# Designing a nanobody against an NADPH-dependent FMN reductase

The target is an NADPH-dependent FMN reductase, or possibly one domain of it. The site is a largely helical surface bordered by strands and a short loop.

Target sequence: MASVLTVWGSPSAASRTGVVARHVAARLRADGHDLSTLAVRDLPAEALLHADFADPHLRAAVAAVADADALVIASPVYKAAYSGVLKTFLDVLPQFALRGKEILPVLTGGTPAHVLALDYALRPVLTSLGADHVAQGWFVHERFVNPTGEEIEPEGAAPLNELVDSFSARLRRSTPPSASATPPLTAGAAAA

Starting nanobody: QVQLQESGGGLVQPGGSLRLSCAASGSISSFRGRGWYRQAPGKQRELVAAIYRQGFTFYADSVKGRFTISRDNAKNTVYLQMNSLKPEDTAVYYCTAITRDSPVEYWGQGTQVTVSS

Modelled complex:
């Protein structure tokens, strides 16, 4: 079980990115992880725009990143990149904020430029924040996403689900056991 | 034009519980987050708990595990359940709201919480 923070950078509450982000979160939650969702659009826009590090709500969101074992980072593809909304939040994270975290990037859109957005725009920013465990990630084409029905068509969902399941398995291997847990050779030792 | 009204403060013994309520007027669709700050005598105000539109919750380290924020959107109301109260929790508690359409965080008038033997 790991604590997973979903960070999604859509400027709209009713977005295909939101549908995909909730799908991923629901699948990870069903697999036993502890999920929380941070929509960047819910943070104070003036504080984001001005990078006001003292703003209590930005500090709360930054603390949530610090406390999470893993992040799911979800964004629409805009102009061959992730959204400016997401970038305003990434800009207020401290140096090395993503060190030691498992990261799953997920993008949505209707553009062939998705390779540019994921590998050339988003991944370098995550690396600059210290991320060293960034999953391959996935682009979900908008034609597979029905925002009214809150669903992803099976053709679009299947490859996403495989990546999500692989990510979940990695979280289980990389998440430290609780402080009371011991290796099987010492579990139930005569100290009980 | 958001108006916030707190209730539920009072005097309680250490180890006791209180539940604060904050009713809001105005358009619920514009809210991005609701929060509780506190200010003890001689201290700076601090954000104690917040709940955001998409369900993310925040708690200050000093209250984690003891305080729970919740909301009832039908009543446009947020709650702060405060358990295992300590003298250090004595403060004026203010509910707040942030919206998408204004840079100003809105504040209630505050309610006193006193934890004393």
């Amino acid at each position: 079980m790991a604590s997973v923070l979903t960070v999604w950078g859509s400027p709209s509450a009713a977005s295909r990115t939101g549908v995909v982000a909730r799908h991923v979160a629901a699948r990870l939650r069903a697999d036993g992880h502890d999920l929380s969702t941070l929509a960047v659009r819910d943070l104070p826009a003036e504080a984001l725009l001005h990078a006001d590090f003292a703003d209590p709500h930005l500090r709360a969101a930054v603390a949530a990143v610090a406390d999470a074992d893993a992040l799911v980072i979800a964004s629409p593809v805009y102009k061959a990149a992730y959204s400016g909304v997401l970038k305003t939040f990434l800009d207020v994270l401290p140096q090395f904020a993503l060190r030691g975290k498992e990261i799953l990037p997920v993008l949505t859109g209707g553009t062939p430029a998705h390779v540019l957005a994921l590998d050339y725009a988003l991944r370098p920013v995550l690396t600059s924040l210290g991320a060293d465990h960034v999953a391959q990630g996935w682009f979900v084409h908008e034609r597979f996403v029905n925002p009214t029905g809150e669903e992803i068509e099976p053709e679009g969902a299947a490859p996403l689900n495989e990546l999500v399941d692989s990510f979940s398995a990695r979280l289980r291997r990389s998440t430290p056991p609780s402080a009371s847990a011991t290796p099987p050779l010492t579990a139930g030792a005569a100290a009980a | 034009q958001v108006q916030l009204q707190e209730s539920g403060g009072g005097l309680v013994q250490p180890g006791g519980s209180l539940r604060l309520s904050c009713a809001a007027s105005g358009s619920i669709s514009s809210f991005r987050g609701r929060g509780w700050y506190r200010q003890a005598p001689g201290k700076q105000r601090e954000l104690v708990a917040a709940i955001y539109r998409q369900g993310f919750t925040f708690y200050a380290d000093s209250v984690k595990g003891r305080f729970t924020i919740s909301r009832d959107n039908a009543k446009n109301t947020v709650y702060l359940q405060m358990n295992s109260l300590k003298p250090e929790d004595t403060a004026v508690y203010y509910c707040t709201a942030i919206t998408r359409d204004s840079p100003v965080e809105y504040w209630g008038q505050g309610t006193q919480v006193t934890v004393s033997s």

On the target, helices carry R41, D42, A45, E46, P56, H57, A60, A64 and D67. Strands contribute L5 and S36 to A39, and the loop holds L43 and P44.

Nothing here was measured: all structures and outcomes are computed predictions. Numbering runs sequentially along each chain rather than following an antibody scheme. Every swap is made in the binder, on the current lead, meaning the best design so far.

## 1. Y52F/F56V/F58K

Problem: In the binder's CDR2 loop, Y52 hydrogen-bonds to and rests against target H57, F56 covers target L38 and A64, and F58 meets target A60. How would you rate Y52F/F56V/F58K for binding?

Solution: Very harmful, the prediction says. No reliable pose emerges, so the starting design remains the current lead. Losing a hydroxyl and two rings may undo the fit, but their effects cannot be separated.

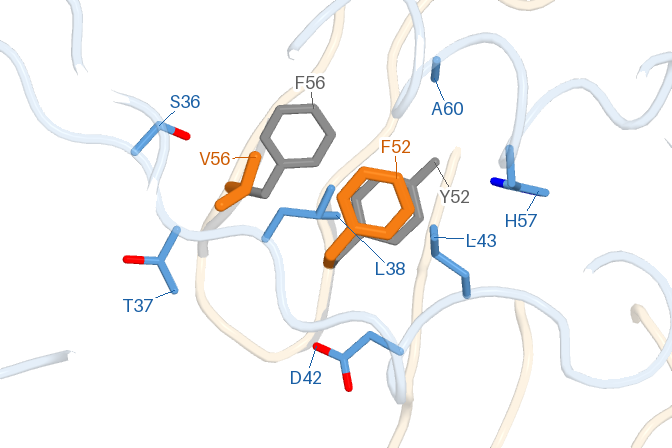
F56V and Y52F overlaid on the earlier pose near target L38, H57 and A60, with old side chains gray, new ones orange and target residues blue. Here and below, any dashes link polar atoms that lie close in one sampled model; the description keeps to bonds found in a majority of the models.

## 2. R32W

Problem: R32, in CDR1, lies against target R41 and D42. Does the R32W variant bind more tightly than the current lead?

Solution: No; predicted binding is far weaker, and the binder's placement is uncertain. A rigid indole may not fit where a flexible, positive chain lay beside an aspartate.

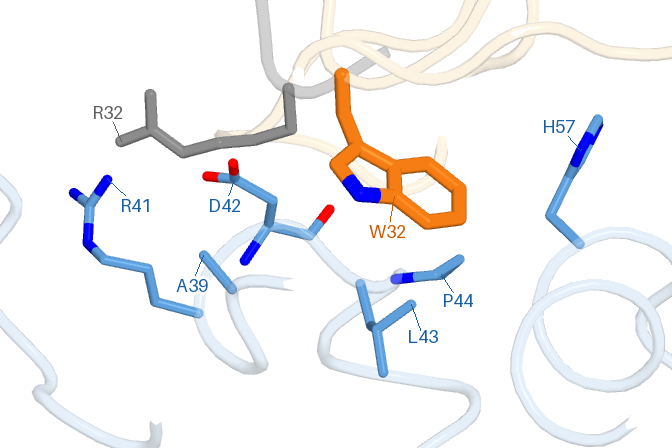
R32W beside target R41 and D42.

## 3. F56D/R100F/E105H

Problem: F56 covers target L38 and A64. In CDR3, R100 sits near the similarly charged target R41, and E105 hydrogen-bonds to target H57. Is F56D/R100F/E105H a gain or a loss?

Solution: Seemingly a large loss, with no dependable complex modelled. A carboxylate on a nonpolar patch could be costly, though either CDR3 swap may contribute.

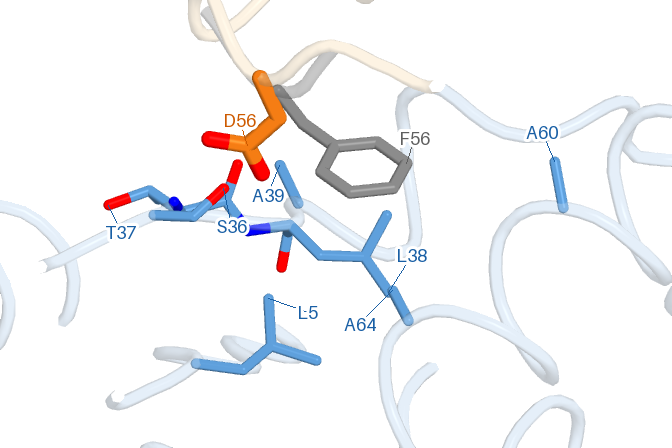
F56D overlaid on the earlier pose near target L38 and A64.

## 4. Y52F

Problem: Y52 meets target H57 through both packing and a hydrogen bond. Should Y52F alone keep, gain or lose binding?

Solution: It is expected to lose a great deal, and its position is unresolved. Only the hydroxyl has gone, which suggests that the hydrogen bond matters.

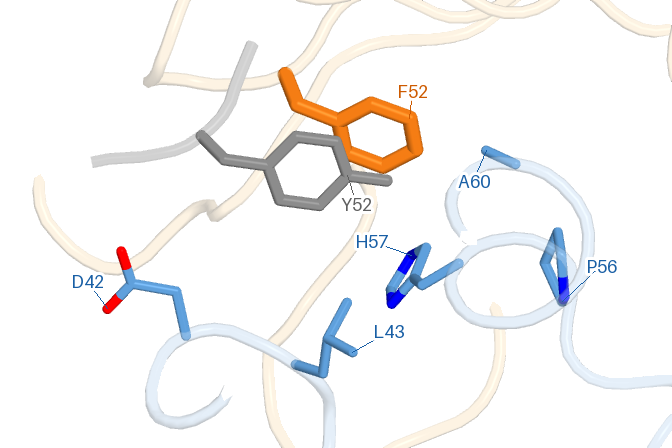
Y52F with target D42 and H57.

## 5. F56H/I98N/R100V

Problem: F56 touches target L38 and A64, I98 in CDR3 touches target P44 and H57, and R100 neighbors target R41. Will F56H/I98N/R100V engage the target more strongly?

Solution: No, much less strongly in the prediction, which yields no trustworthy contacts. Making two hydrophobic side chains polar may be responsible.

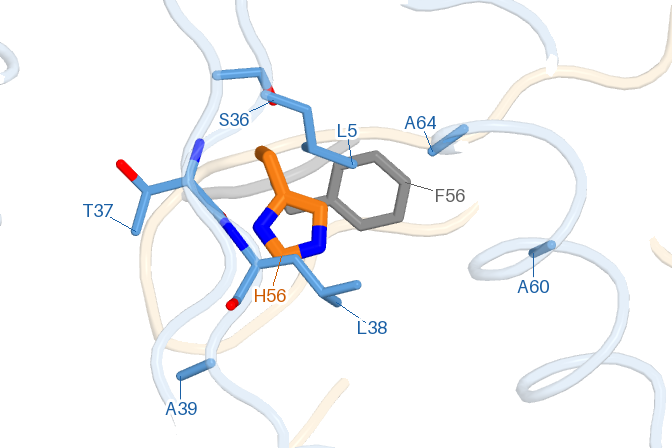
F56H placed on the earlier pose beside target L38 and A64.

## 6. Y52R

Problem: Y52R replaces the ring that leans on and hydrogen-bonds to target H57 with a long, positive chain. How does this swap rate?

Solution: Most likely very harmful, as the computed binder finds no clear seat. Arginine can donate hydrogen bonds, but probably not with tyrosine's geometry.

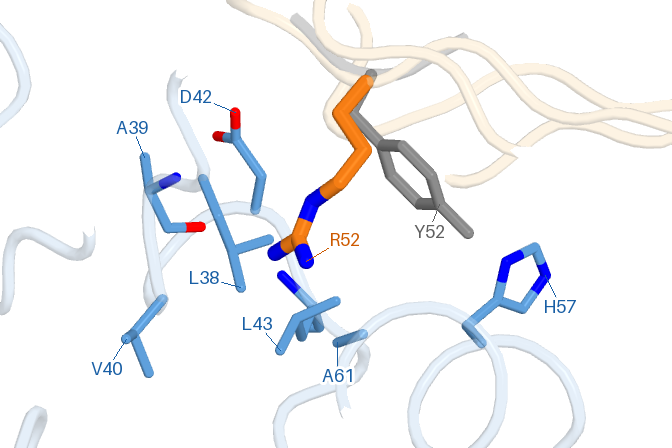
Y52R overlaid on the earlier pose near target D42 and H57.

## 7. Q54N

Problem: Q54, in CDR2, rests on target W8 and A39 and has a backbone hydrogen bond to target D42. Does Q54N tighten binding?

Solution: No; modelled binding is much weaker, without a credible pose. Shortening the chain by one carbon may leave the amide poorly placed.

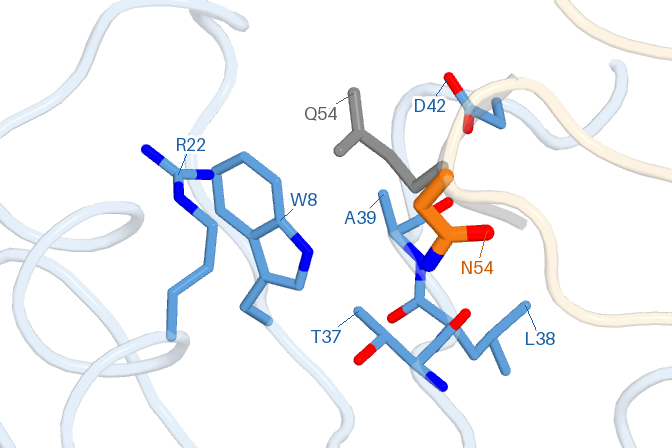
Q54N set on the earlier pose near target W8, A39 and D42.

## 8. F56N/R100W/P103N

Problem: F56 contacts target L38 and A64, R100 lies near target R41, and P103 in CDR3 touches target E46. Would you call F56N/R100W/P103N a gain or a loss?

Solution: A heavy predicted loss, with the interface left undefined. Asparagine seems a poor partner for the nonpolar patch, but no swap is tested alone.

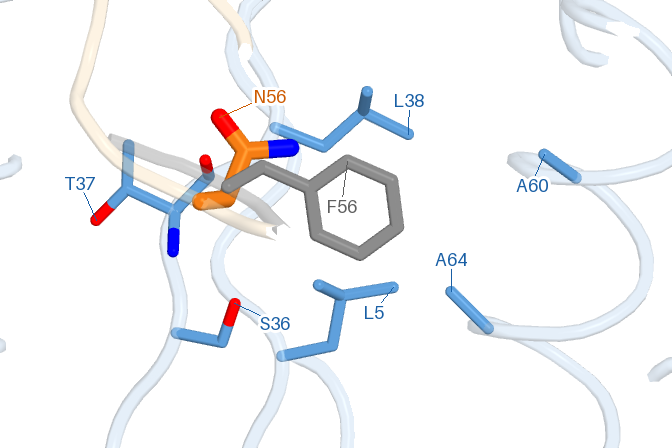
F56N overlaid on the earlier pose near target L38 and A64.

## 9. R32Y/F58Y/I98H

Problem: R32 lies along target R41 and D42, F58 against target A60, and I98 against target P44 and H57. Will R32Y/F58Y/I98H keep, gain or lose binding?

Solution: It is predicted to lose badly, and no convincing arrangement appears. A ring at position 32 echoes R32W, although the added polarity at 58 and 98 could also matter.

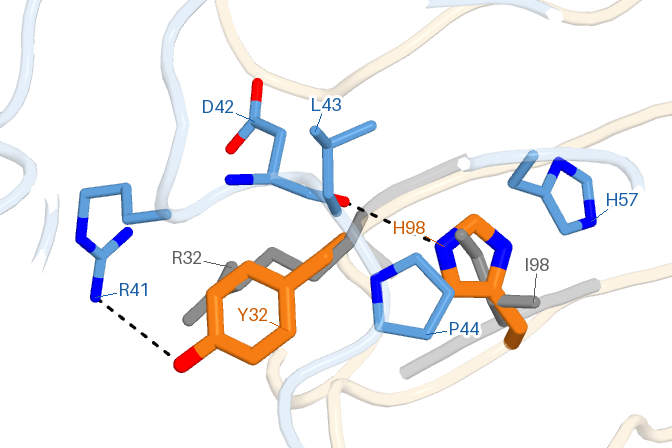
R32Y and I98H with target R41, D42, P44 and H57.

## 10. F56K

Problem: F56 lies over target L38 and A64. Will F56K let the binder hold on more strongly?

Solution: No, far less strongly as computed, with no settled pose. Burying lysine's charge against leucine and alanine probably costs more than its carbon chain repays.

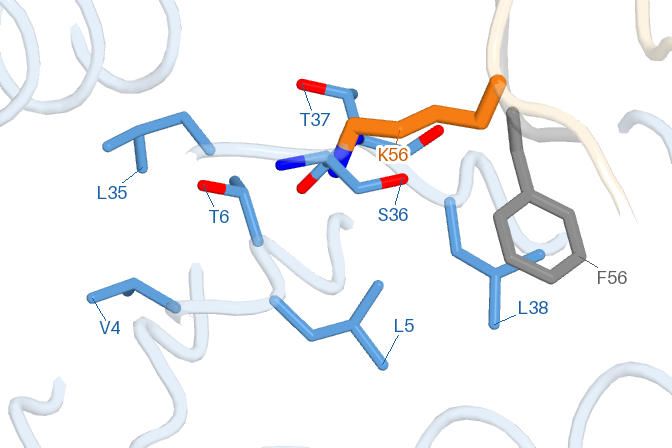
F56K placed on the earlier pose near target L5, T37 and L38.

## 11. Q54S

Problem: Q54 reaches target W8 and A39, alongside its backbone hydrogen bond to target D42. How would you rate Q54S?

Solution: Beneficial, by prediction, and this variant becomes the current lead. S54 gives up target W8, keeps the A39 and D42 contacts, and hydrogen-bonds to the backbone of target T37. A compact hydroxyl apparently suits this strand better than either amide.

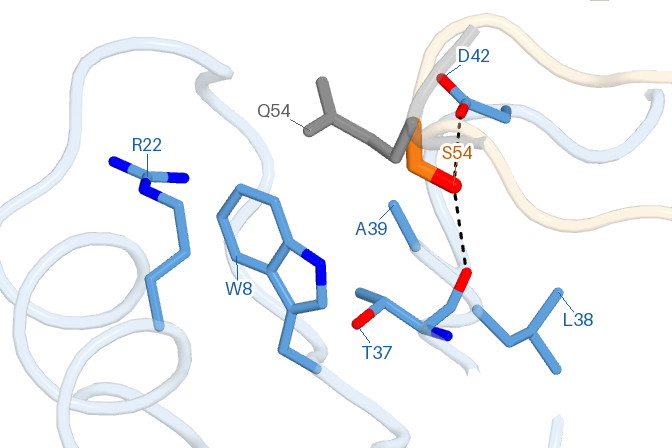
Q54S with target W8, T37, A39 and D42.

## 12. F56K

Problem: With S54 in place, F56 touches target L5, L38 and A64, and its backbone hydrogen-bonds to that of target T37. Does F56K bind more tightly in this setting?

Solution: No; predicted binding again drops sharply, and the binder cannot be placed reliably. The patch presumably still disfavors a charge.

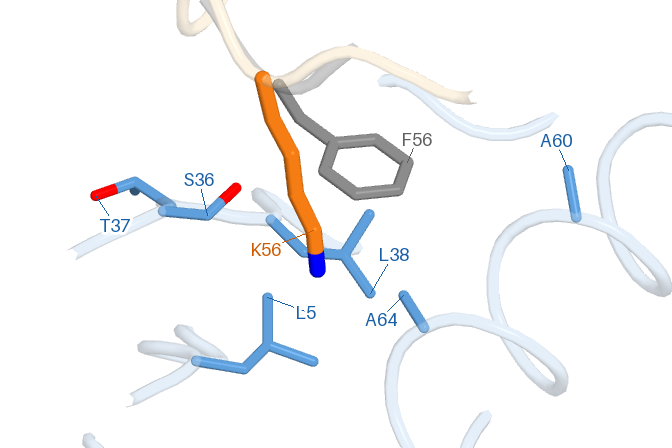
F56K overlaid on the earlier pose near target L5, L38 and A64.

## 13. F56Y

Problem: F56Y adds a hydroxyl to the ring that contacts target L5, L38 and A64. Is that a gain or a loss, in your view?

Solution: Seemingly a large loss, with no firm pose predicted. The patch may offer the hydroxyl neither room nor a partner.

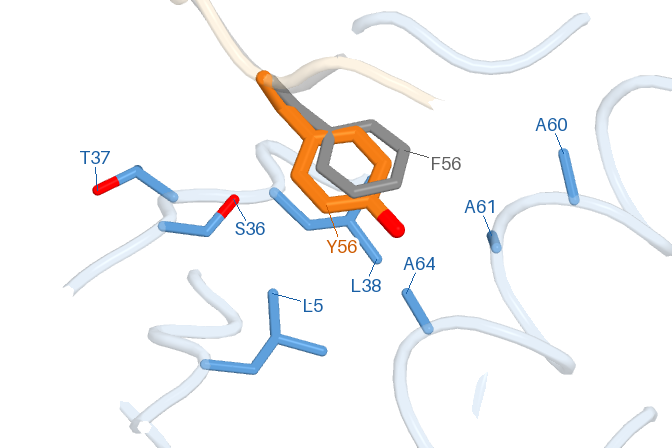
F56Y set on the earlier pose near target L5, L38 and A64.

## 14. Y52V

Problem: Y52 now rests against target D42 as well as H57, still hydrogen-bonding to the latter. Should Y52V keep, gain or lose binding?

Solution: It is expected to lose heavily, and its contacts are uncertain. Like phenylalanine and arginine, valine probably cannot stand in for a hydroxyl held out on a ring.

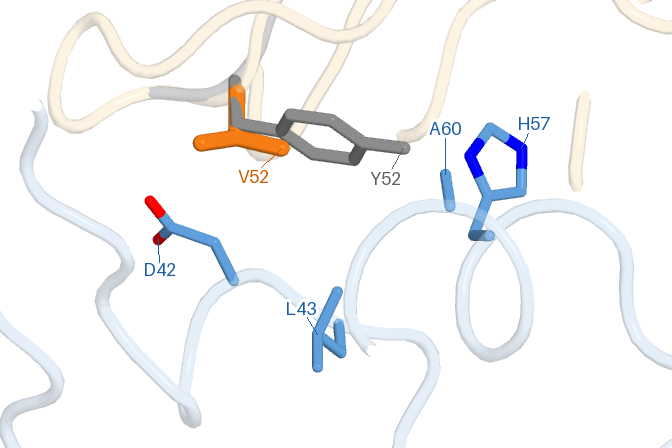
Y52V overlaid on the earlier pose near target D42 and H57.

## 15. G55M

Problem: G55, in CDR2, only grazes target T37. Will G55M engage the target more strongly?

Solution: No, much less strongly in the model. M55 also just brushes target T37, so the contacts do not explain the drop. The loop may need glycine's backbone freedom.

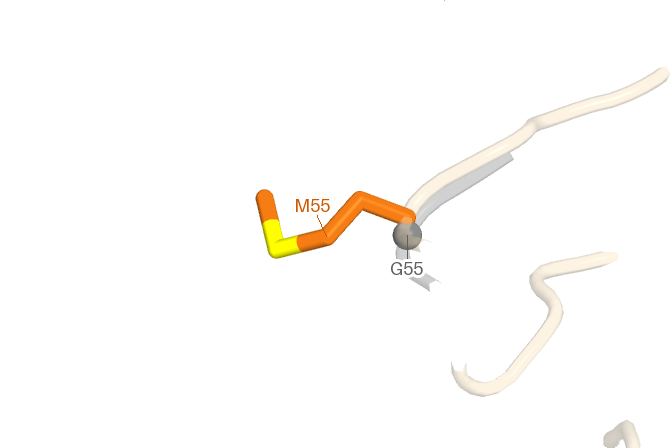
G55M, with no target residue close enough to draw.

## 16. R53A

Problem: R53, in CDR2, has a backbone hydrogen bond to target D42, and its charge lies near target R41. How does R53A rate?

Solution: Beneficial, the prediction suggests, and A53 joins S54 in the current lead. The backbone bond survives while a pairing of positive charges disappears, so reduced repulsion is the likely reason.

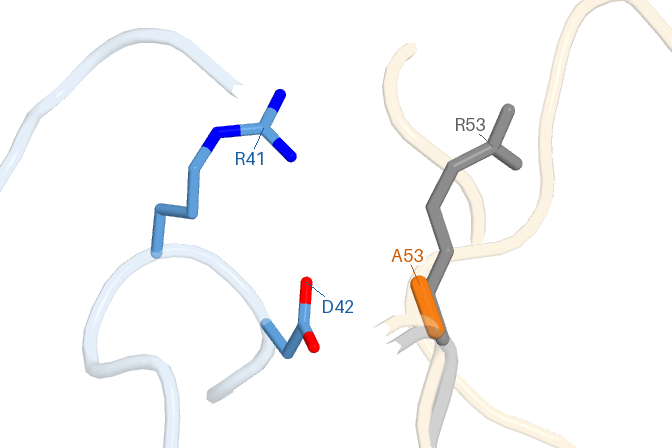
R53A beside target R41 and D42.

## 17. R32K/F56L/P103D

Problem: R32 now hydrogen-bonds to the backbone of target R41 and touches target D42. F56 covers target L38 and A64, and P103 meets target E46. Does R32K/F56L/P103D bind more tightly than the current lead?

Solution: Yes, it is predicted to, and all three swaps are carried forward. K32 stays against target D42 and hydrogen-bonds to the backbone of target L43. L56 keeps both nonpolar contacts. D103 lies against target P44 and A45 and hydrogen-bonds to the backbone of target A45 and E46, plausibly because exposed NH groups at the start of a helix welcome a carboxylate.

The pose also shifts: binder R100 gains a hydrogen bond to the backbone of target R41, while Y52 leaves target D42 and I98 leaves target P44. No single swap can take the credit.

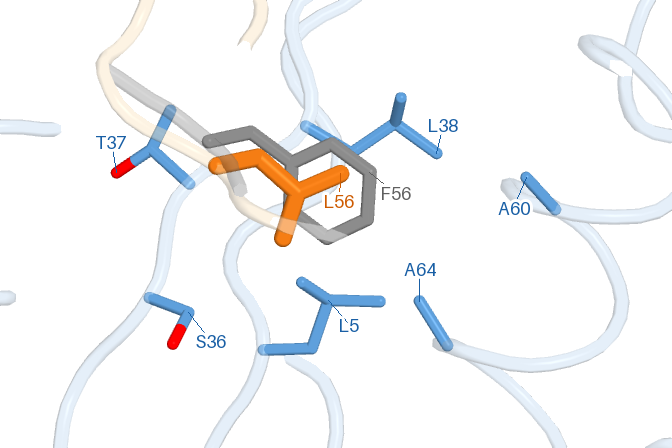
F56L with target L5, L38 and A64.

## 18. A53Y

Problem: A53 contacts the target through a backbone hydrogen bond to D42. Is A53Y a gain or a loss?

Solution: A large computed loss, with no dependable pose, so alanine stays. Tyrosine is also uncharged, which suggests that small size matters here too.

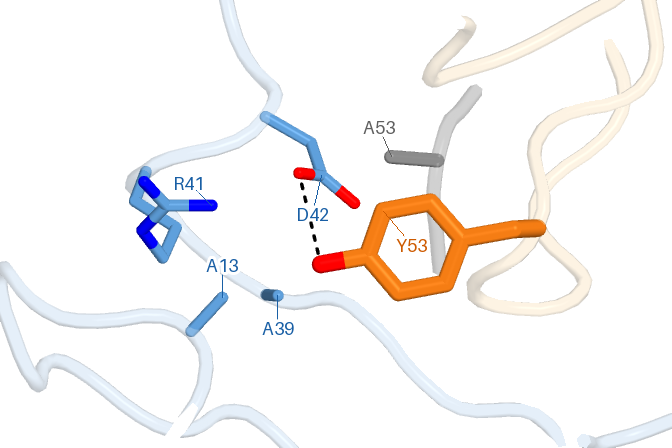
A53Y near target A39, R41 and D42.

## What this target wants from a binder

The best design overall carries R32K/R53A/Q54S/F56L/P103D. It is predicted to bind far better than the start, with a confidently modelled interface.

Final sequence: QVQLQESGGGLVQPGGSLRLSCAASGSISSFKGRGWYRQAPGKQRELVAAIYASGLTFYADSVKGRFTISRDNAKNTVYLQMNSLKPEDTAVYYCTAITRDSDVEYWGQGTQVTVSS

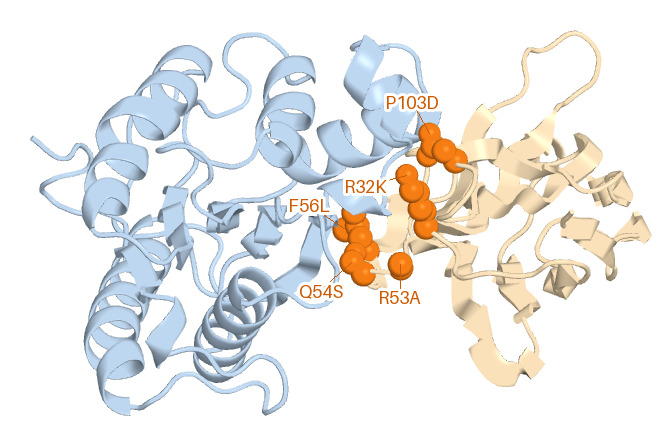
The whole final complex, with the target pale blue, the binder pale orange and side chains that differ from the start as orange spheres.

The predictions favor a binder that surrounds target H57. Binder Y37, Y52 and E105 hydrogen-bond to it, while L47 and I98 press against it. Tyrosine at 52 has the strongest support, since even phenylalanine fares badly.

Against target L38 and A64, they favor a sizable, purely nonpolar side chain at binder position 56, either phenylalanine or leucine. Charge and an added hydroxyl are both disfavored. Nearby binder positions do best small: alanine at 53 beside target R41, serine at 54 for the backbone of target T37, and glycine at 55.

Around the target's loop, the favored arrangement has a flexible, positive chain at binder position 32 and aspartate at 103, though K32 and D103 are supported only together with L56. Binder R100 forms a salt bridge with target D42 despite lying near target R41, binder K64 pairs with target D67, and binder F58 covers target A60. None of those three is tested alone.

The predictions argue against rings at binder positions 32 and 53, asparagine at 54, methionine at 55, polarity at 56 and removing the hydroxyl at 52.